Edits to a minibinder against a Vibrio peptidyl-prolyl cis-trans isomerase

The target is a peptidyl-prolyl cis-trans isomerase from Vibrio, possibly a single domain of it, with this sequence: MKVHYHGELLDGTVFDSSVERGEPISFGLNQVIKGWQEGVQLMVVGEKTRFYIPSNLGYGKNGTGPIPPSAVLIFDVELLAIE

The starting design is a 66-residue minibinder: DKELHRLVELANEYIQKALQKAKGDKKKELRYRKLYVAYRRRHGKAKSVKEFKEIVERFKEVLKSQ

Predicted structure:
């Protein structure tokens, strides 16, 4: 699957964004957080959707890097192609 | 922020309970996942709080009807 995405914390902190880099990514569903696996597989090509990802479907109570423990994540995802 | 955080976590708790009760019924599982994904869709912060309150109430009703 090929997407543009933009990830923020609830306070507006951007932690990752293909939109800001100007390059979409390609990925397999098994390579991403559970919240993406649930949401993205229900999208159609050309759809743009905002996901509010509960912490257990994201990076959990431990977080990772710029993502604090128990964070809810906001992802704007645009599905560009199914590869 | 704290209210939206709590509501997102609470909605997830109710959807997981609903999915567990629907285990083995793939049509119900897909319907509940679509409802949850639909309520996580875009629109401003104020609409997001209202939407997650609606999700919580909807899934409470689903659990009662099972």

All structures here are predicted, and every effect on binding is a computed judgment of the modelled interface, not a measurement.

Step 1 is I15->Y, in the binder's first helix, and the modelled interface improves. I15 has no steady contact with the target, whereas the longer tyrosine just reaches the target's E38. More changes in the binder's second helix: R40 gains a hydrogen bond to the backbone of target G35 and a salt bridge to E38, and R41 pairs with target E47. Binder S48 loses its hydrogen bond to target Y52. The benefit may owe as much to these shifts as to the tyrosine's light touch. This design becomes the current lead.

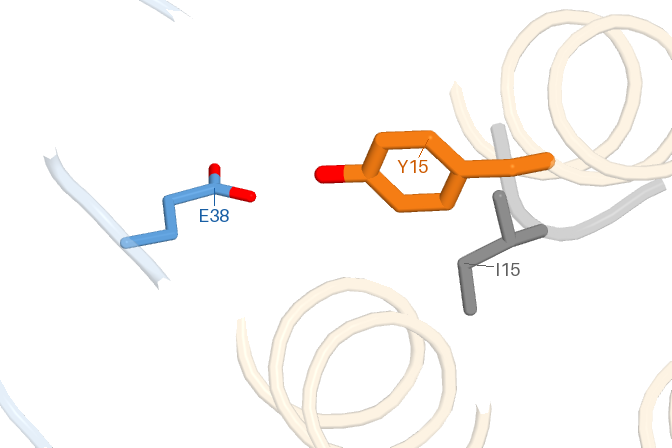
I15->Y beside target E38, with the old side chain in gray, the new one in orange and the target's residues in blue. Throughout, dashed lines are the polar contacts of just the one model drawn; only those that persist from model to model count as bonds in the text.

Step 2, D1->R + R33->K + R40->D, is computed to be strongly unfavorable. In the current lead, D1 rests against target L10, both arginines form salt bridges with target E38, and R40 also bonds to the G35 backbone. The variant cannot be placed reliably on the target. An aspartate at 40 could well repel E38, but the three edits cannot be judged separately.

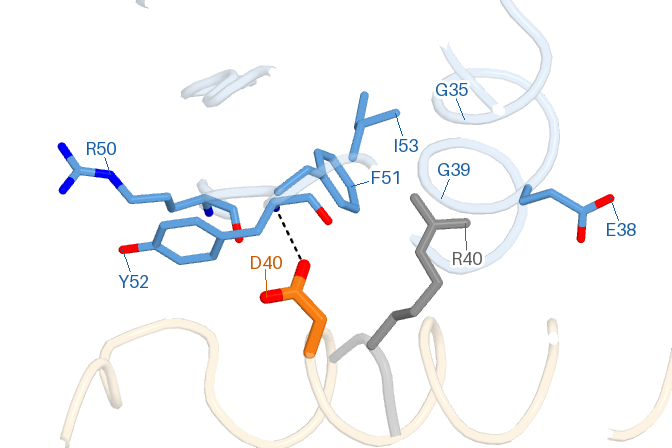
R40->D with target G35, E38, F51 and Y52 among the residues around it.

With V8->I in step 3, the modelled interface deteriorates. V8, in the first helix, sits against the target's Y52, P54 and V72, and with isoleucine the binder's position becomes uncertain. Isoleucine is only one carbon larger, which suggests that this hydrophobic patch has little spare room.

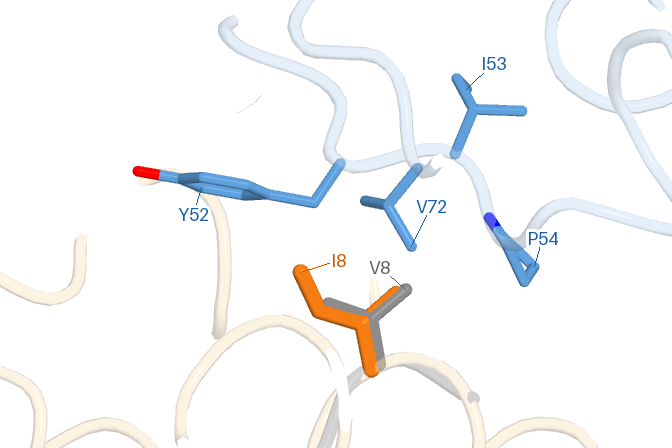
V8->I with target Y52, I53, P54 and V72.

Step 4 tries N12->W, and the modelled interface is essentially unchanged. N12 lies against target P54 and hydrogen-bonds to N56. Tryptophan gives up that bond but spreads over P54, N56 and L57. Elsewhere, binder R40 loses its salt bridge to E38, and binder F52 leaves target Y52. The position evidently has room for a large ring, though gains and losses seem to cancel. The current lead keeps N12.

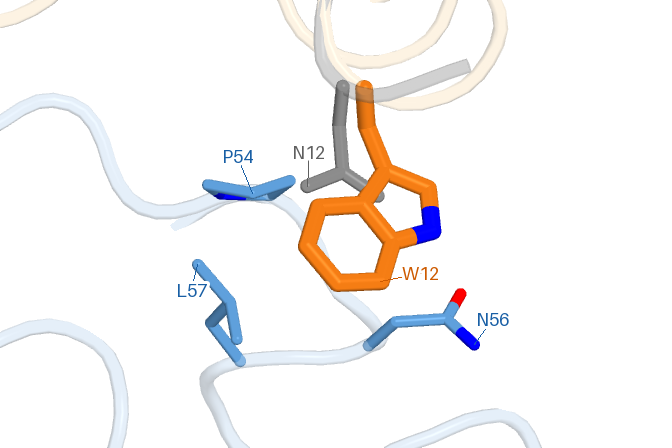
N12->W with target P54, N56 and L57.

Step 5 combines R41->K + H43->F + S48->N and is computed to be favorable. In the second helix, K41 keeps the arginine's salt bridge to target E47 but drops its contact with L42. F43 lies against target Y52, as the histidine did. Loop position 48 makes no steady contact before or after, and binder R33 loses its salt bridge to E38. A less polar ring against Y52 is a plausible source of the gain, although no variant isolates it. All three edits pass into the current lead.

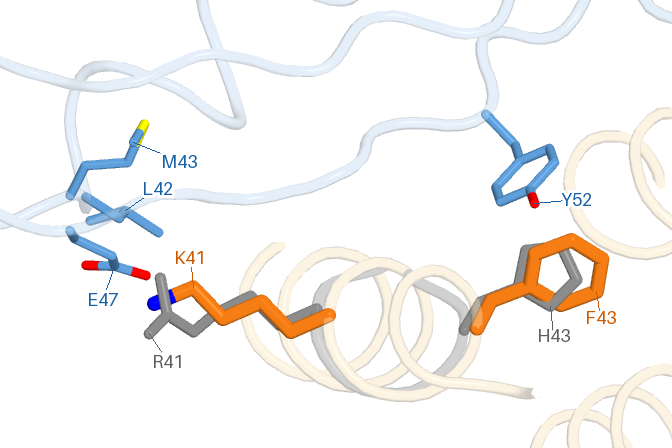
R41->K + H43->F with target L42, M43, E47 and Y52.

Step 6 repeats V8->I on this new background, and the modelled interface again deteriorates. This time the complex is well defined, with I8 touching the same target residues as valine: Y52, P54 and V72. Binder R33 regains its salt bridge, but H5 loses its hydrogen bond to the backbone of target S70. The extra carbon may nudge the first helix out of its seat.

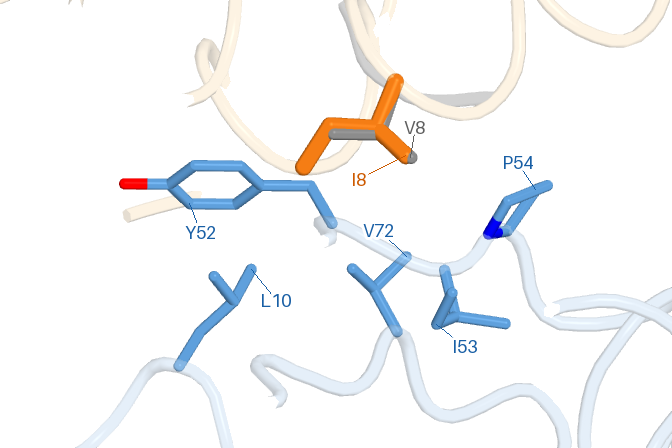
V8->I with target L10, Y52, I53, P54 and V72.

In step 7, V8->M + N12->F + Y36->F makes the modelled interface deteriorate sharply. No dependable binding arrangement emerges, so the new contacts cannot be read. The edits enlarge residue 8, remove the group that bonds N12 to target N56, and take the hydroxyl off Y36, a second-helix residue lying against target L57. Given the isoleucine results, position 8 is a reasonable suspect, but the others may contribute.

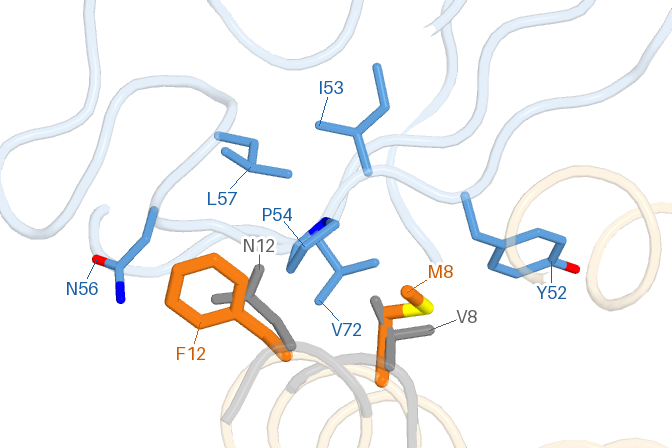
V8->M + N12->F with target Y52, P54, N56, L57 and V72.

Step 8 is F52->V, in the binder's third helix, and it is computed to be highly unfavorable. The binder's F52 leans on the target's Y52, while valine makes no steady contact. Reach probably matters here. Yet this contact also disappears in step 4 at no net cost, so the smaller side chain may additionally weaken the packing of the binder's own helices.

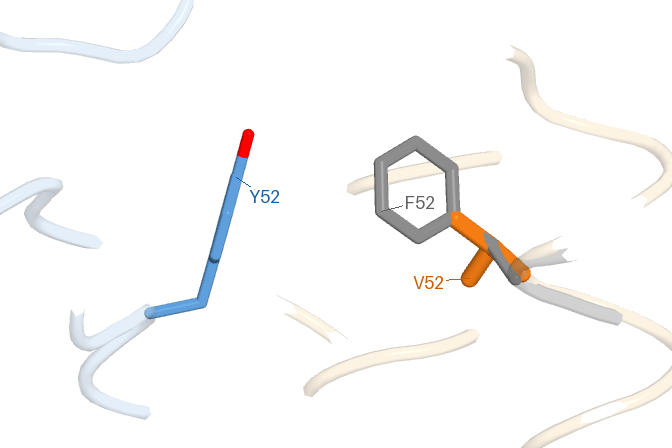
Binder F52->V opposite target Y52.

For V8->I + N12->K + K41->F in step 9, the modelled interface deteriorates badly. The prediction does not settle on a placement. Besides including an edit already unfavorable alone, the set replaces the asparagine that bonds to target N56 and removes the charge that pairs with target E47. How the loss divides among them is unknown.

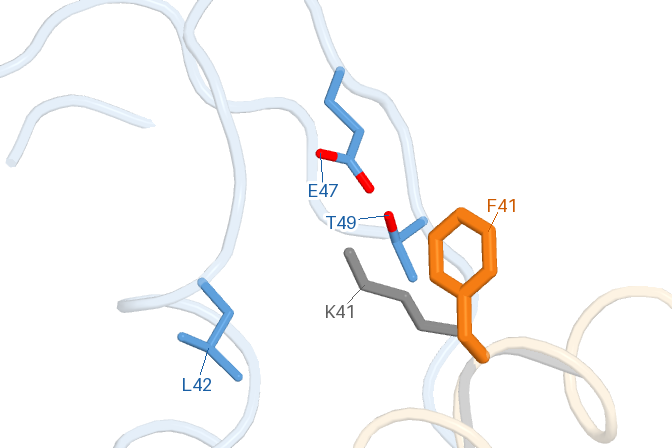
K41->F, with the variant laid onto the earlier design's pose, near target L42, E47 and T49.

Step 10, E9->Q + Y15->K + V37->H, is also computed to be very unfavorable. In the current lead, E9 lies against target P54 and V72 and hydrogen-bonds to both the backbone and side chain of S55. Y15 grazes E38, and V37 meets target L42. The variant's docking is too uncertain to interpret. Glutamine may be a weaker acceptor for S55, and histidine a poorer partner for leucine, but neither edit is tested alone.

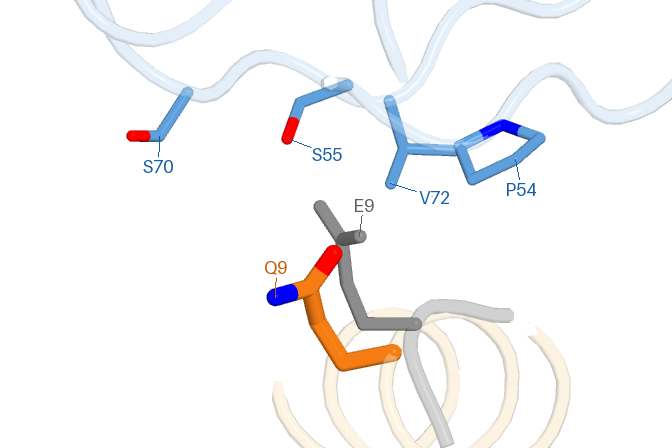
E9->Q, with the variant laid onto the earlier design's pose, near target P54, S55, S70 and V72.

Step 11 makes the single edit R40->P, and the modelled interface deteriorates. The arginine's links to target G35 and E38 give way to contacts with F51 and I53 and a backbone-to-backbone hydrogen bond with Y52. Binder K41 also gains contacts with target T49 and F51. However, binder V8 loses Y52, N12 loses P54 and V37 loses L42. Proline disrupts helices, so it probably reaches this hydrophobic surface at the price of distorting the wider fit.

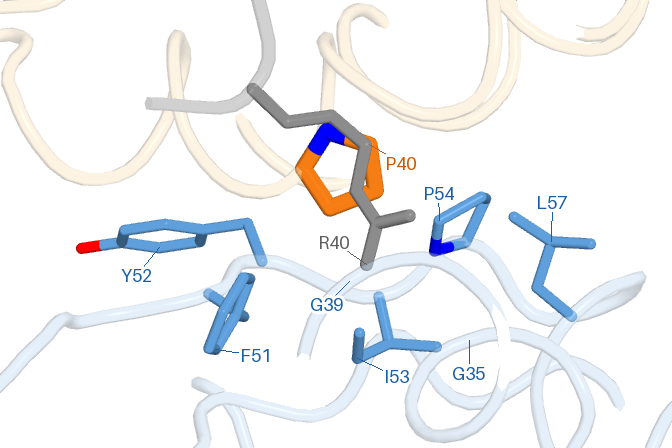
R40->P with target G35, F51, Y52 and I53 among the residues around it.

V8->L, in step 12, is computed to be strongly unfavorable. Where valine nestles against target Y52, P54 and V72, leucine leaves the binder without a reliable position. Leucine is hydrophobic and generally suits helices better than valine, so the likely problem is size and shape, as with isoleucine.

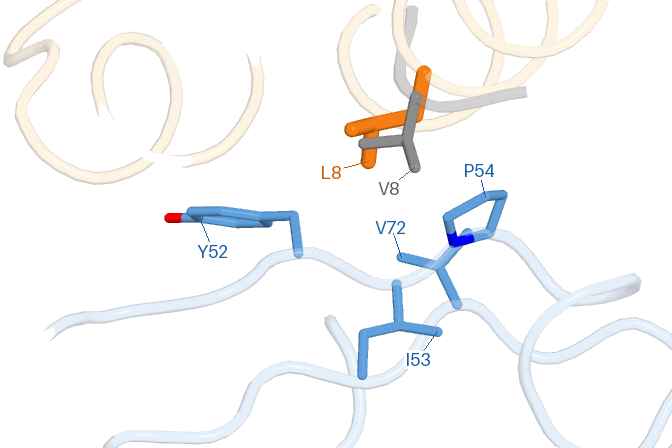
V8->L with target Y52, I53, P54 and V72.

Step 13 brings Y36->K + K41->A + F43->M, and the modelled interface deteriorates greatly. K36 trades the tyrosine's contact with target L57 for a salt bridge to E38. A41 loses the pairing with E47 and has no steady partner, while M43 only brushes target Y52. One new salt bridge apparently cannot make up for losing another along with two aromatic side chains.

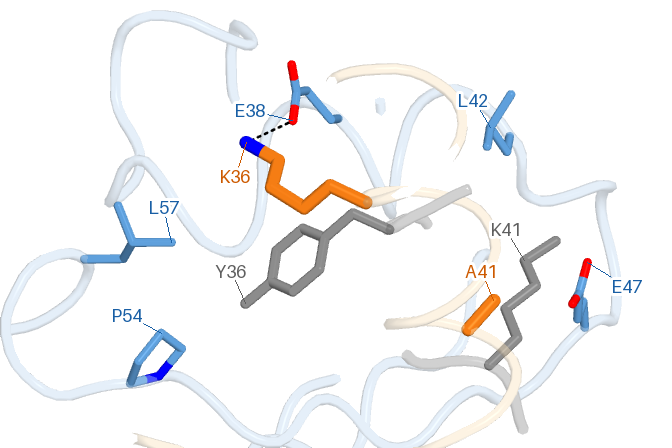
Y36->K + K41->A with target E38, L42, E47, P54 and L57.

Step 14 is E9->F, which is computed to be very unfavorable. The model no longer finds a convincing complex. Phenylalanine might in principle cover target P54 and V72, but it cannot reproduce the glutamate's hydrogen bonds to S55. Those bonds probably help anchor the first helix, and the ring's bulk may add to the problem.

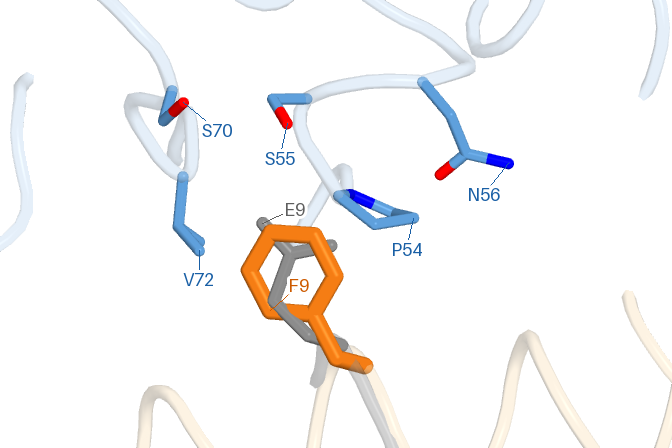
E9->F with target P54, S55, N56, S70 and V72.

After V8->Y + N12->V + Y36->N in step 15, the modelled interface deteriorates severely. The binder's placement is again unresolved. The edits put a large ring where even isoleucine seems crowded, remove the partner for target N56, and shorten the side chain that reaches target L57. Any of these could contribute.

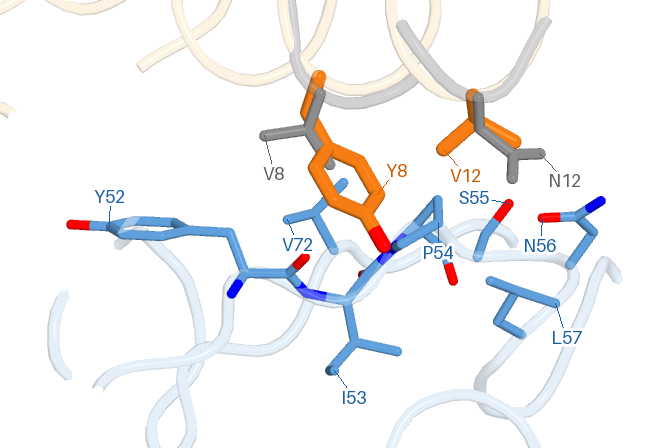
V8->Y + N12->V, with the variant laid onto the earlier design's pose, near target Y52, P54, N56, L57 and V72.

Step 16 is R40->M, and the modelled interface improves greatly. Methionine gives up the hydrogen bond to target G35 and the salt bridge to E38, and settles against F51 instead. Proline also reaches F51, but methionine does so without the losses elsewhere. The likely lesson is that a flexible, helix-compatible hydrophobic side chain is worth more here than the arginine's polar bonds. This design becomes the current lead.

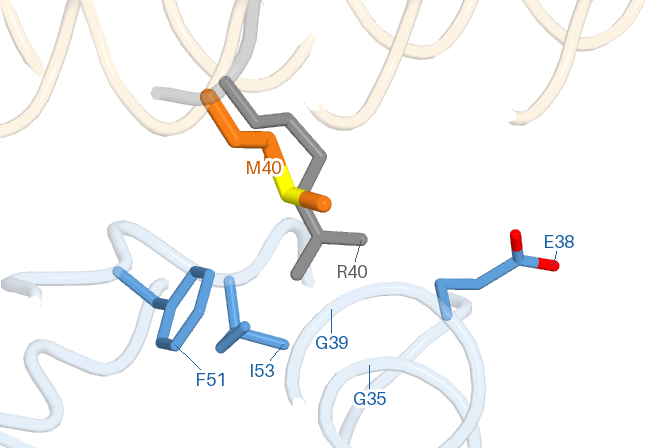
R40->M with target G35, E38, G39, F51 and I53.

Step 17, V8->I + L19->K + M40->T, is computed to be highly unfavorable. I8 keeps target Y52 and V72 but loses P54. K19, in the first helix, forms a salt bridge to E38 where leucine had no steady contact. T40 leaves F51 and only skims Y52. Binder N12 gains target L57, and R33 and K34 gain L42, while L4 loses Y52 and Y36 loses L57. The new contacts seem not to offset the lost hydrophobic fit, though no one edit can be blamed.

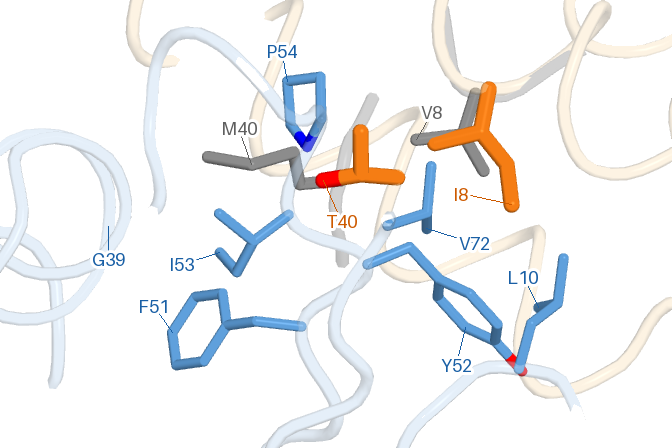
V8->I + M40->T with target F51, Y52, P54 and V72 among the residues around them.

The best design overall comes from step 16 and carries I15->Y + R40->M + R41->K + H43->F + S48->N. Its modelled interface is confidently predicted and much improved over the start. Its sequence is: DKELHRLVELANEYYQKALQKAKGDKKKELRYRKLYVAYMKRFGKAKNVKEFKEIVERFKEVLKSQ

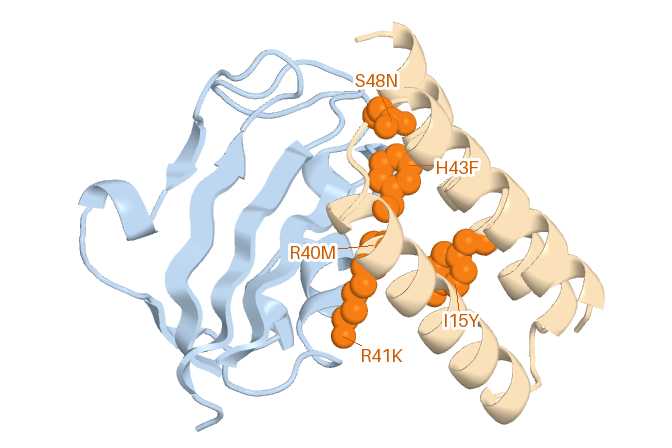
The whole final complex, with the target in pale blue, the binder in pale orange and the side chains that differ from the start as orange spheres.

For this target, the predictions favor a close hydrophobic fit over F51, Y52, P54 and V72, bordered by a few polar contacts. On the binder's first helix, they favor a small valine at 8 and a glutamate at 9 to bond with target S55. Tyrosine is preferred to isoleucine at 15, and in the final model it hydrogen-bonds to target E38. Position 12 accepts either asparagine or tryptophan. L4 and H5, never edited, cover target L10, with H5 also bonding to the S70 backbone.

On the other helices, the clearest predicted gain comes from methionine at 40 against target F51, and the binder's F52 is favored over valine against target Y52. F43 on that same tyrosine, Y36 on L57, V37 on L42 and K41 paired with E47 complete the interface, though they are only ever edited in combination. The predictions argue against enlarging residue 8, putting phenylalanine at 9 or proline at 40, shrinking residue 52, and giving up hydrophobic contacts for a salt bridge to E38.